# Fitting a minibinder to a peroxiredoxin's helices and strands

How can a small helical protein cover a surface that is partly oily and partly charged? Burying nonpolar side chains is favorable, but burying a charge without a partner is costly. This site on a peroxiredoxin from a Verrucomicrobiales bacterium posed both problems, with aliphatic and aromatic residues lying near arginines and a glutamate.

Target sequence: MAEPEVKNRKPRLLILIDSDPRTSPRPAEALRVAGGIGVWEQVQVSVVLRHAASWAYSANAEGLKGGRMFRQFIGMVRESGGEVYVQASEETMQVIDAETLMQRNLKDSRLAELAAGADYLMRF

Starting binder, 79 residues: DEKREIFEEIERKAFKFMDGRESRAELEKWLREKFKKHGISEEDVERFIRFVDLLKGFWSHDRLKQVLQIMLDVIFPNA

A model of the two together, with the target as the first chain:
Amino acid sequence: MAEPEVKNRKPRLLILIDSDPRTSPRPAEALRVAGGIGVWEQVQVSVVLRHAASWAYSANAEGLKGGRMFRQFIGMVRESGGEVYVQASEETMQVIDAETLMQRNLKDSRLAELAAGADYLMRF
Amino acid sequence: DEKREIFEEIERKAFKFMDGRESRAELEKWLREKFKKHGISEEDVERFIRFVDLLKGFWSHDRLKQVLQIMLDVIFPNA
Repeated sequence: MAEPEVKNRKPRLLILIDSDPRTSPRPAEALRVAGGIGVWEQVQVSVVLRHAASWAYSANAEGLKGGRMFRQFIGMVRESGGEVYVQASEETMQVIDAETLMQRNLKDSRLAELAAGADYLMRF
Repeated sequence: DEKREIFEEIERKAFKFMDGRESRAELEKWLREKFKKHGISEEDVERFIRFVDLLKGFWSHDRLKQVLQIMLDVIFPNA
């Protein structure tokens, strides 16, 4: 076999989460997937918590399906070079800290750029 | 094609494990033999097994299939 090809960049995975973590287990399951893939360090993972899903960044995680594990999985994604963004709603803007909104709240145009650059796309 | 058939076989094994129809030891043994035939590093085998174990109990099989296909695509390049 010829020598392995040199990779210029990691494959990119975009995970879109639309479901509400207050009523659905899907957001926590999606973040578990994102964290698990991210620590493998062979896939660049970006997560976008859209609208109701952005409750995952709320200060009171105890009311969420998945509870305290959200912060752990978000941390795992970031430690491996990925990111967890939001598209906050009017409601969730009131419960997400200002730094997260300044750094991670995406406009649609930025989301479109992420989607265009993704090698894989999943929705939850 | 041959790559598709390999992925489907591995997916069936992983789903048997995730559904509780196969032990972790049985899955590990089978995967090590399968991946060795295709030159996959022991490190990648260990990571794949841990990843499958992490996903045990997922409620949506369609999403699990997508995740497994991504991981296998990364492990099995176009060679």

All structures and outcomes here were computed, not measured, so the binding predictions may be mistaken. Each trial changed the parent sequence, meaning the best binder up to that point, and was compared with it.

## Trial 1

The binder's helix 4 received I to Y at position 70 and M to I at position 71. I70 had rested on the target's Y120 and M122, and M71 on its I37 and W40.

The pair was predicted to destabilize the complex and was dropped. No reliable pose emerged, though crowding by the tyrosine was one possible cause.

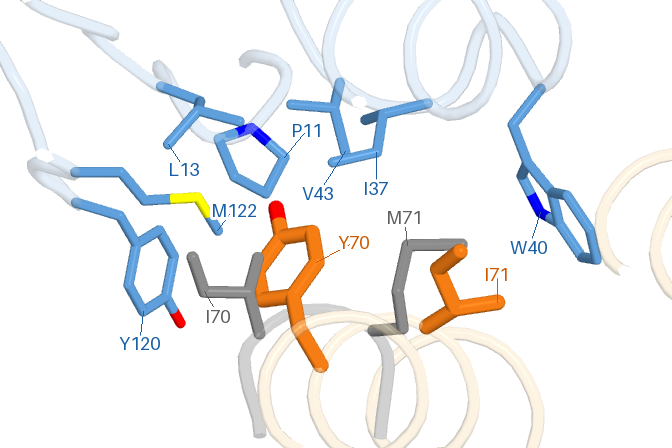
I to Y at position 70 and M to I at position 71 near target I37, W40, Y120 and M122, with old side chains gray, new ones orange and target residues blue. Each close-up shows one of several predicted models, with close polar atoms joined by dashes; the description keeps to bonds found in a majority of the models.

## Trial 2

Next came D to P at position 44 and R to K at position 47, in helix 3. D44 had grazed target W40 and Q42, while R47 lay against W40.

Predicted binding was essentially unchanged, and the parent stayed. P44 made no lasting contact and K47 still met W40, suggesting that arginine was not essential there.

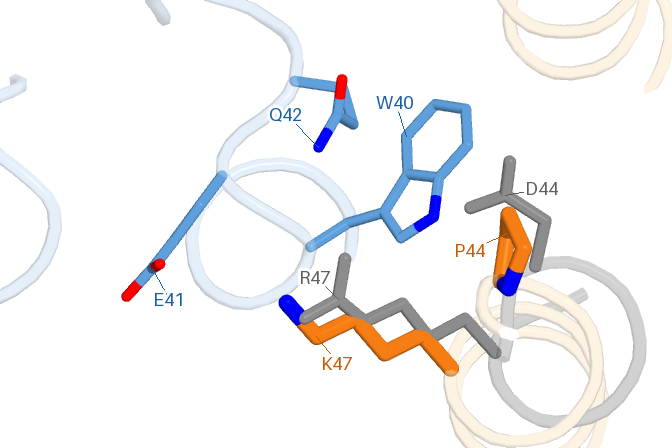
D to P at position 44 and R to K at position 47, beside target W40 and Q42.

## Trial 3

This trial combined L to Q at position 55, R to Y at position 63 and M to H at position 71. L55 had brushed target V33, R63 had touched F124 and hydrogen-bonded to the R123 backbone, and M71 had covered I37 and W40.

The predicted effect was negative, so none was kept. The binder's placement was uncertain, but putting polar groups against nonpolar surface may have been costly.

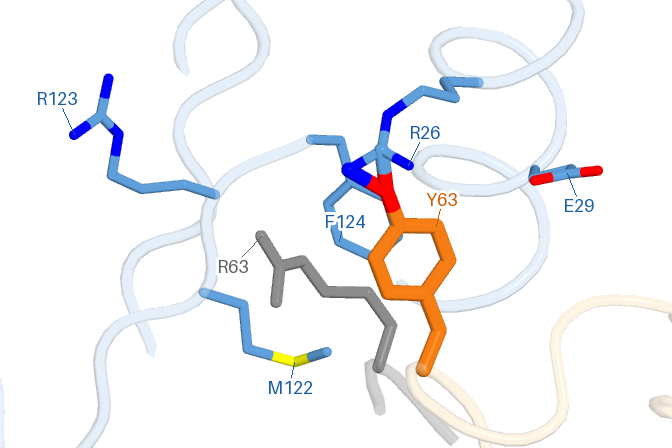
R to Y at position 63, near target M122, R123 and F124.

## Trial 4

The changes were I to K at position 70 and D to V at position 73. I70 had contacted target Y120 and M122, and D73 had hydrogen-bonded to Y120.

Affinity was expected to fall, and the parent stood. No dependable pose was found. Lysine brought charge to a hydrophobic contact and valine could not make the hydrogen bond, so either might have been responsible.

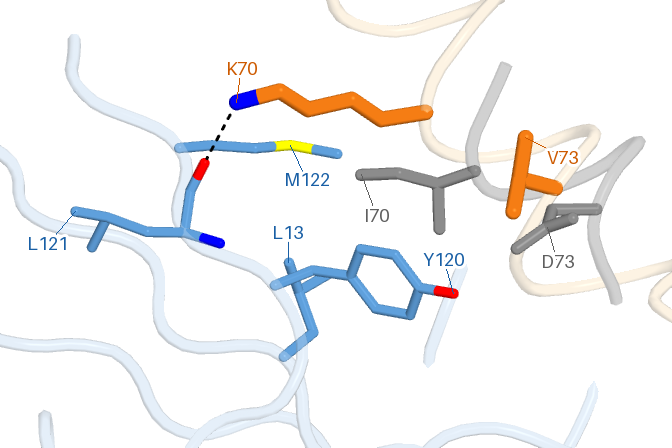
I to K at position 70 and D to V at position 73, near target Y120 and M122.

## Trial 5

Here the binder took D to S at position 1, F to L at position 51 and F to M at position 58. D1 had no regular partner, F51 lay over target G36 and I37, and F58 reached E29, R32, V33 and F124.

The predicted effect was neutral, leaving the parent in place. L51 retained only G36 and M58 only V33, while binder I70 gained target L13. Neither ring seemed indispensable.

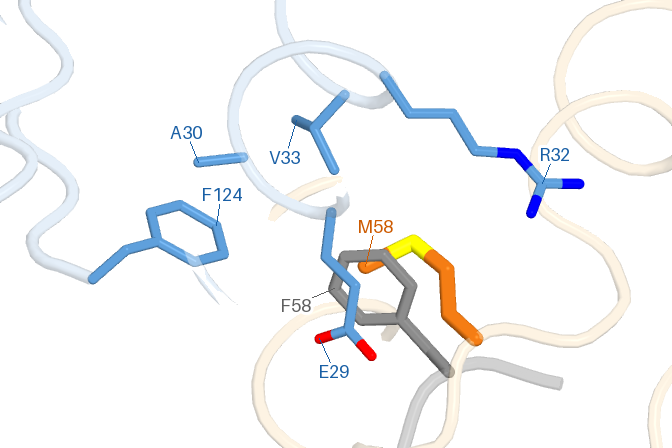
F to M at position 58, among target E29, R32, V33 and F124.

## Trial 6

F to I at position 51 was paired with V to L at position 74. F51 had covered target G36 and I37, whereas V74 only skimmed P11, Q42 and V43.

These changes were predicted to diminish binding and were discarded. Without a trustworthy pose the cause was unclear, although both preserved hydrophobicity, which hinted at a problem of shape.

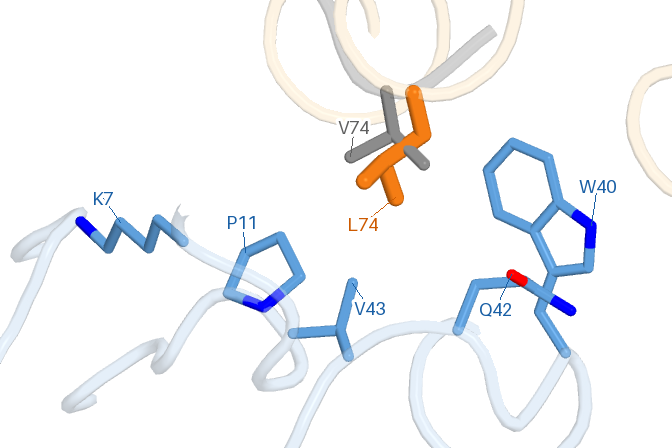
V to L at position 74, near target P11, Q42 and V43.

## Trial 7

This variant carried L to F at position 54 and M to V at position 71. L54 had leaned on target R32, and M71 on I37 and W40.

The pair was predicted to stabilize the complex and entered the parent sequence. F54 spread across R32, G36 and M76 and made a backbone hydrogen bond with R32, while V71 kept both earlier partners. The ring plausibly filled space left open by the target's glycine.

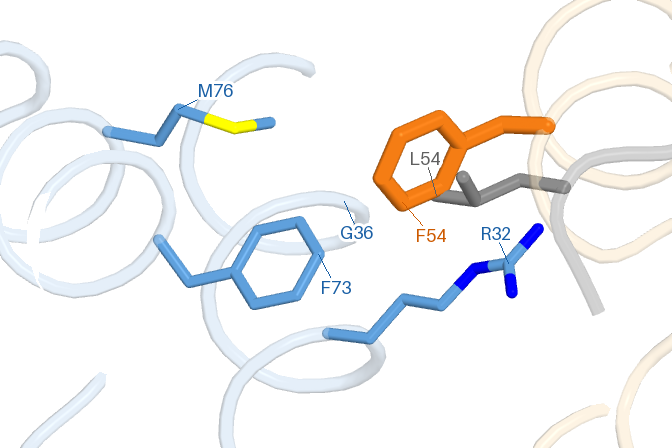
L to F at position 54, against target R32, G36, F73 and M76.

## Trial 8

The loop between helices 3 and 4 received F to M at position 58 and W to E at position 59. In this parent, F58 touched target E29 and V33, and W59 touched E29.

Expected to enhance affinity, both changes were carried forward. M58 contacted E29, R32 and V33, while E59 formed a backbone hydrogen bond with E29 and binder S60 also bonded to it. Those bonds may have outweighed having two glutamates close together.

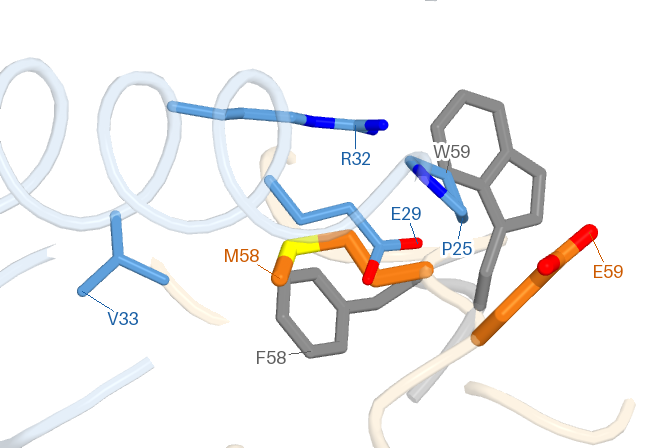
F to M at position 58 and W to E at position 59, near target E29, R32 and V33.

## Trial 9

F to W at position 51 accompanied S to Q at position 60. F51 had sat on target G36 and I37, and S60 had hydrogen-bonded to E29.

The predicted effect was strongly negative, and both were rejected. W51 kept the same partners, but Q60 traded the E29 bonds for contact with R26, and binder V71 lost target I37. Lost loop bonds or the indole's bulk could have been to blame.

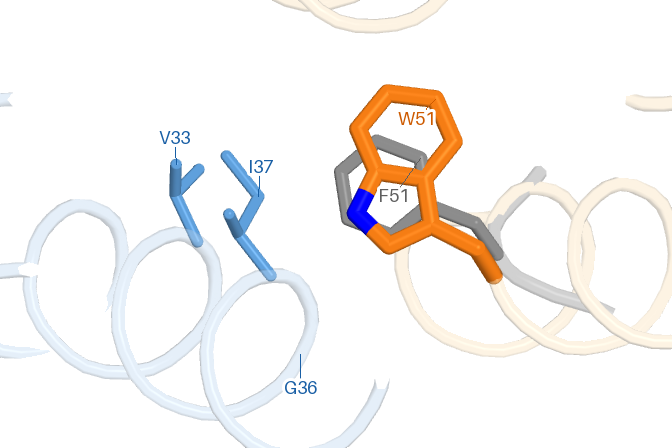
F to W at position 51, over target V33, G36 and I37.

## Trial 10

The changes were R to V at position 47 and V to A at position 67. R47 had contacted target W40, and V67 had met V33 and M122.

Together they were predicted to boost binding, and the variant became the parent. V47 stayed on W40, A67 touched only V33, and binder L55 gained target R32. Smaller side chains may have let the helices settle more comfortably.

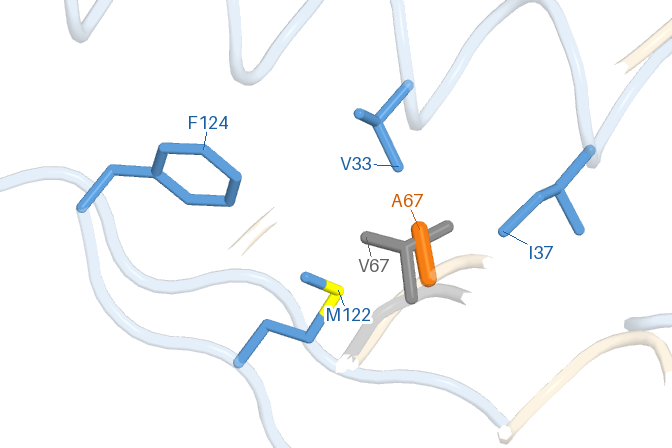
V to A at position 67, near target V33, I37 and M122.

## Trial 11

M to K at position 58 was tested with V to L at position 71. M58 had nestled among target E29, R32 and V33, and V71 against I37 and W40.

A sharp reduction in affinity was expected, so the parent remained. K58 found no stable partner, L71 lost I37, and the loop's hydrogen bonds to E29 and R32 disappeared. A charge near V33 and R32 may have displaced the loop.

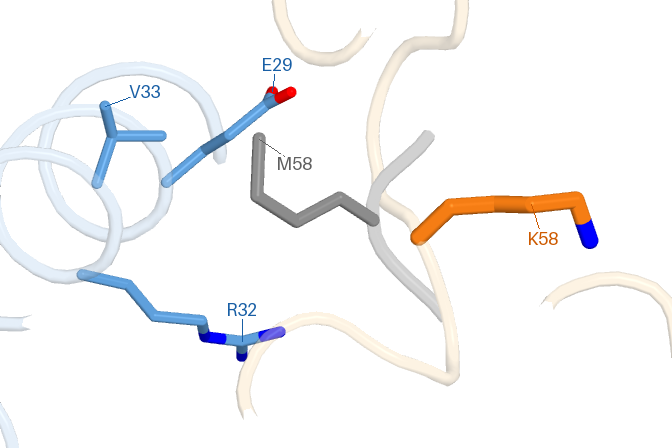
M to K at position 58, near target E29, R32 and V33.

## Trial 12

Helix 4 took A to I at position 67 and I to Q at position 75. A67 had touched target V33, and I75 had touched W40.

The pair was predicted to destabilize the complex severely and was set aside. Q75 stayed on W40. I67 added I37 and M122, but binder V71 lost I37 and L55 lost R32, as though the larger side chain had wedged the surfaces apart.

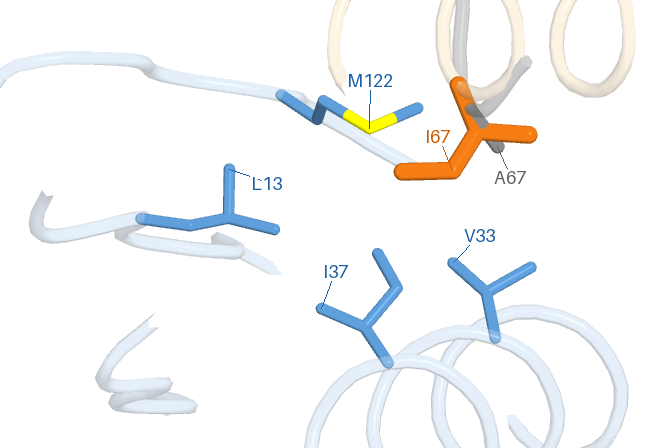
A to I at position 67, among target V33, I37 and M122.

## Trial 13

This trial joined V to F at position 71 with V to Y at position 74. V71 had contacted target I37 and W40, and V74 now sat among P11, W40, V43 and Y120.

Predicted binding diminished greatly, and neither was kept. F71 lost I37, while Y74 gained a hydrogen bond to Q42 but left V43 and Y120. The rings were probably too large for the spaces the valines had filled.

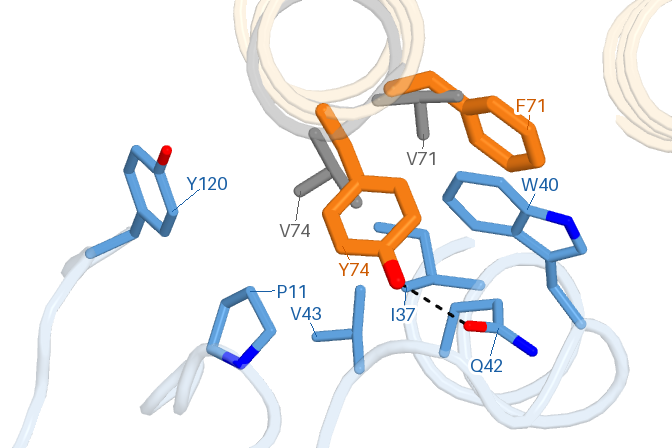
V to F at position 71 and V to Y at position 74, around target I37, W40, Q42 and V43.

## Trial 14

The binder received G to P at position 57, S to D at position 60 and R to A at position 63. G57 had no consistent contact, and S60 hydrogen-bonded to target E29. R63 touched M122 and F124 and bonded to the R123 backbone, but lay near the positively charged R26.

The predicted effect was positive, and all three joined the parent sequence. P57 met R32, D60 formed a salt bridge with R26, and A63 kept F124. Binder Q66 also bonded to the target's L121 backbone. Replacing repulsion with attraction at R26 was a likely contributor.

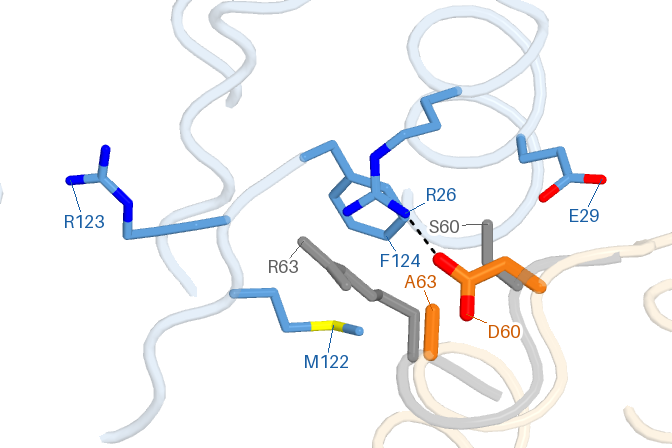
S to D at position 60 and R to A at position 63, near target R26, E29 and F124.

## Trial 15

A to V at position 63 came with I to V at position 70. A63 had rested on target F124, and I70 on Y120 and M122.

The changes were expected to reduce affinity and were not adopted. Both valines kept those partners, but binder Q66 lost its bond to L121, perhaps reflecting a small shift of helix 4.

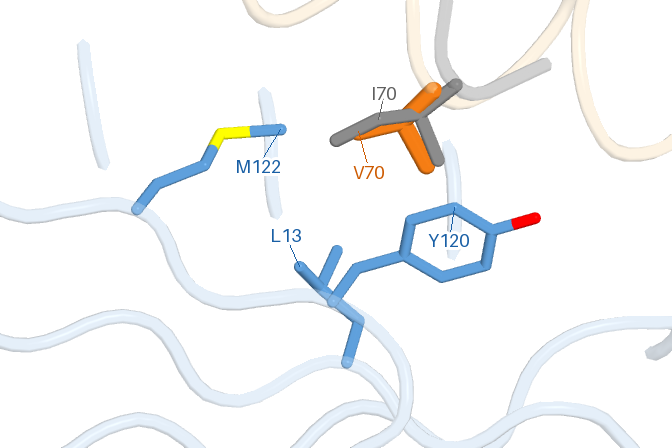
I to V at position 70, beside target L13, Y120 and M122.

## Trial 16

The changes were F to M at position 54 and D to N at position 60. F54 had spanned target R32, G36, F73 and M76, while D60 paired with R26 and made a backbone bond with E29.

The predicted effect was heavily negative, so the parent held. M54 preserved all those contacts, but N60 only brushed R26 and E29. This pointed toward the lost salt bridge, though methionine may also have fitted less well.

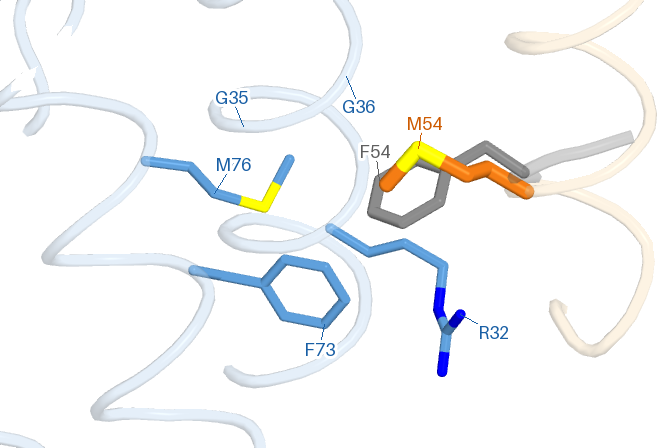
F to M at position 54, against target R32, G36, F73 and M76.

## Trial 17

I to A at position 70 was combined with D to E at position 73. Both old residues had contacted target Y120, with I70 also touching M122 and D73 supplying a hydrogen bond.

The variant was predicted to diminish binding substantially and was dropped. Its pose could not be established, but alanine may have left a gap, or glutamate may have overshot its partner.

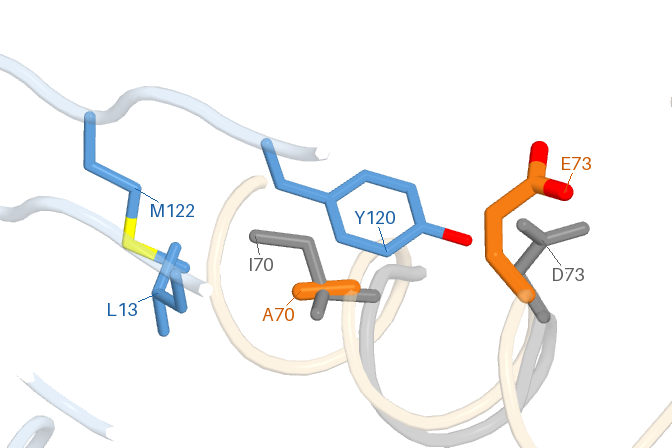
I to A at position 70 and D to E at position 73, near target Y120 and M122.

## Trial 18

This variant had F to Y at position 54, L to P at position 55 and I to R at position 70. F54 had contacted target R32, G36, F73 and M76, L55 had touched R32 and V33, and I70 had met Y120 and M122.

These were predicted to destabilize the complex greatly and were rejected. No credible pose resulted. Proline could have disrupted helix 3, while the hydroxyl and the arginine added polarity to nonpolar contacts.

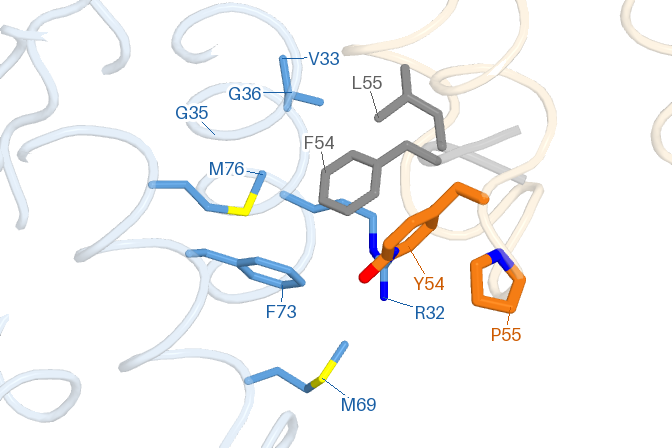
F to Y at position 54 and L to P at position 55, overlaid on the parent's pose near target R32, V33, G36 and M76.

## What this target wants

The best design came from trial 14 and included the changes from trials 7, 8 and 10. It had a confidently modelled interface and was predicted to bind far better than the starting binder.

Final sequence: DEKREIFEEIERKAFKFMDGRESRAELEKWLREKFKKHGISEEDVEVFIRFVDFLKPMEDHDALKQALQIVLDVIFPNA

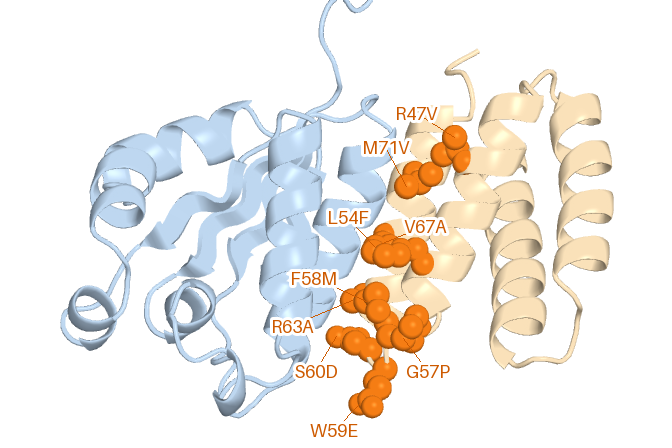
The final complex, with the target pale blue, the binder pale orange and side chains that differ from the start as orange spheres.

Changes always came in groups, so individual preferences remain inferences. On helix 3, the predictions favor phenylalanines at binder positions 51 and 54 around target G36, although leucine seemed tolerable at 51. In the loop, they favor nonpolar M58 against target V33, backbone bonds to E29, and an acidic residue at 60 facing R26.

On helix 4, they favor alanines at 63 and 67, valines at 71 and 74, and I70 and D73 against target Y120. Binder V47, V71, V74 and I75 together cover target W40.

The predictions argue against extra bulk at those alanines and valines, positive charge at 58 or 70, and loss of the acid at 60. Every variant that replaced I70, whether with something larger or smaller, was predicted to bind less well.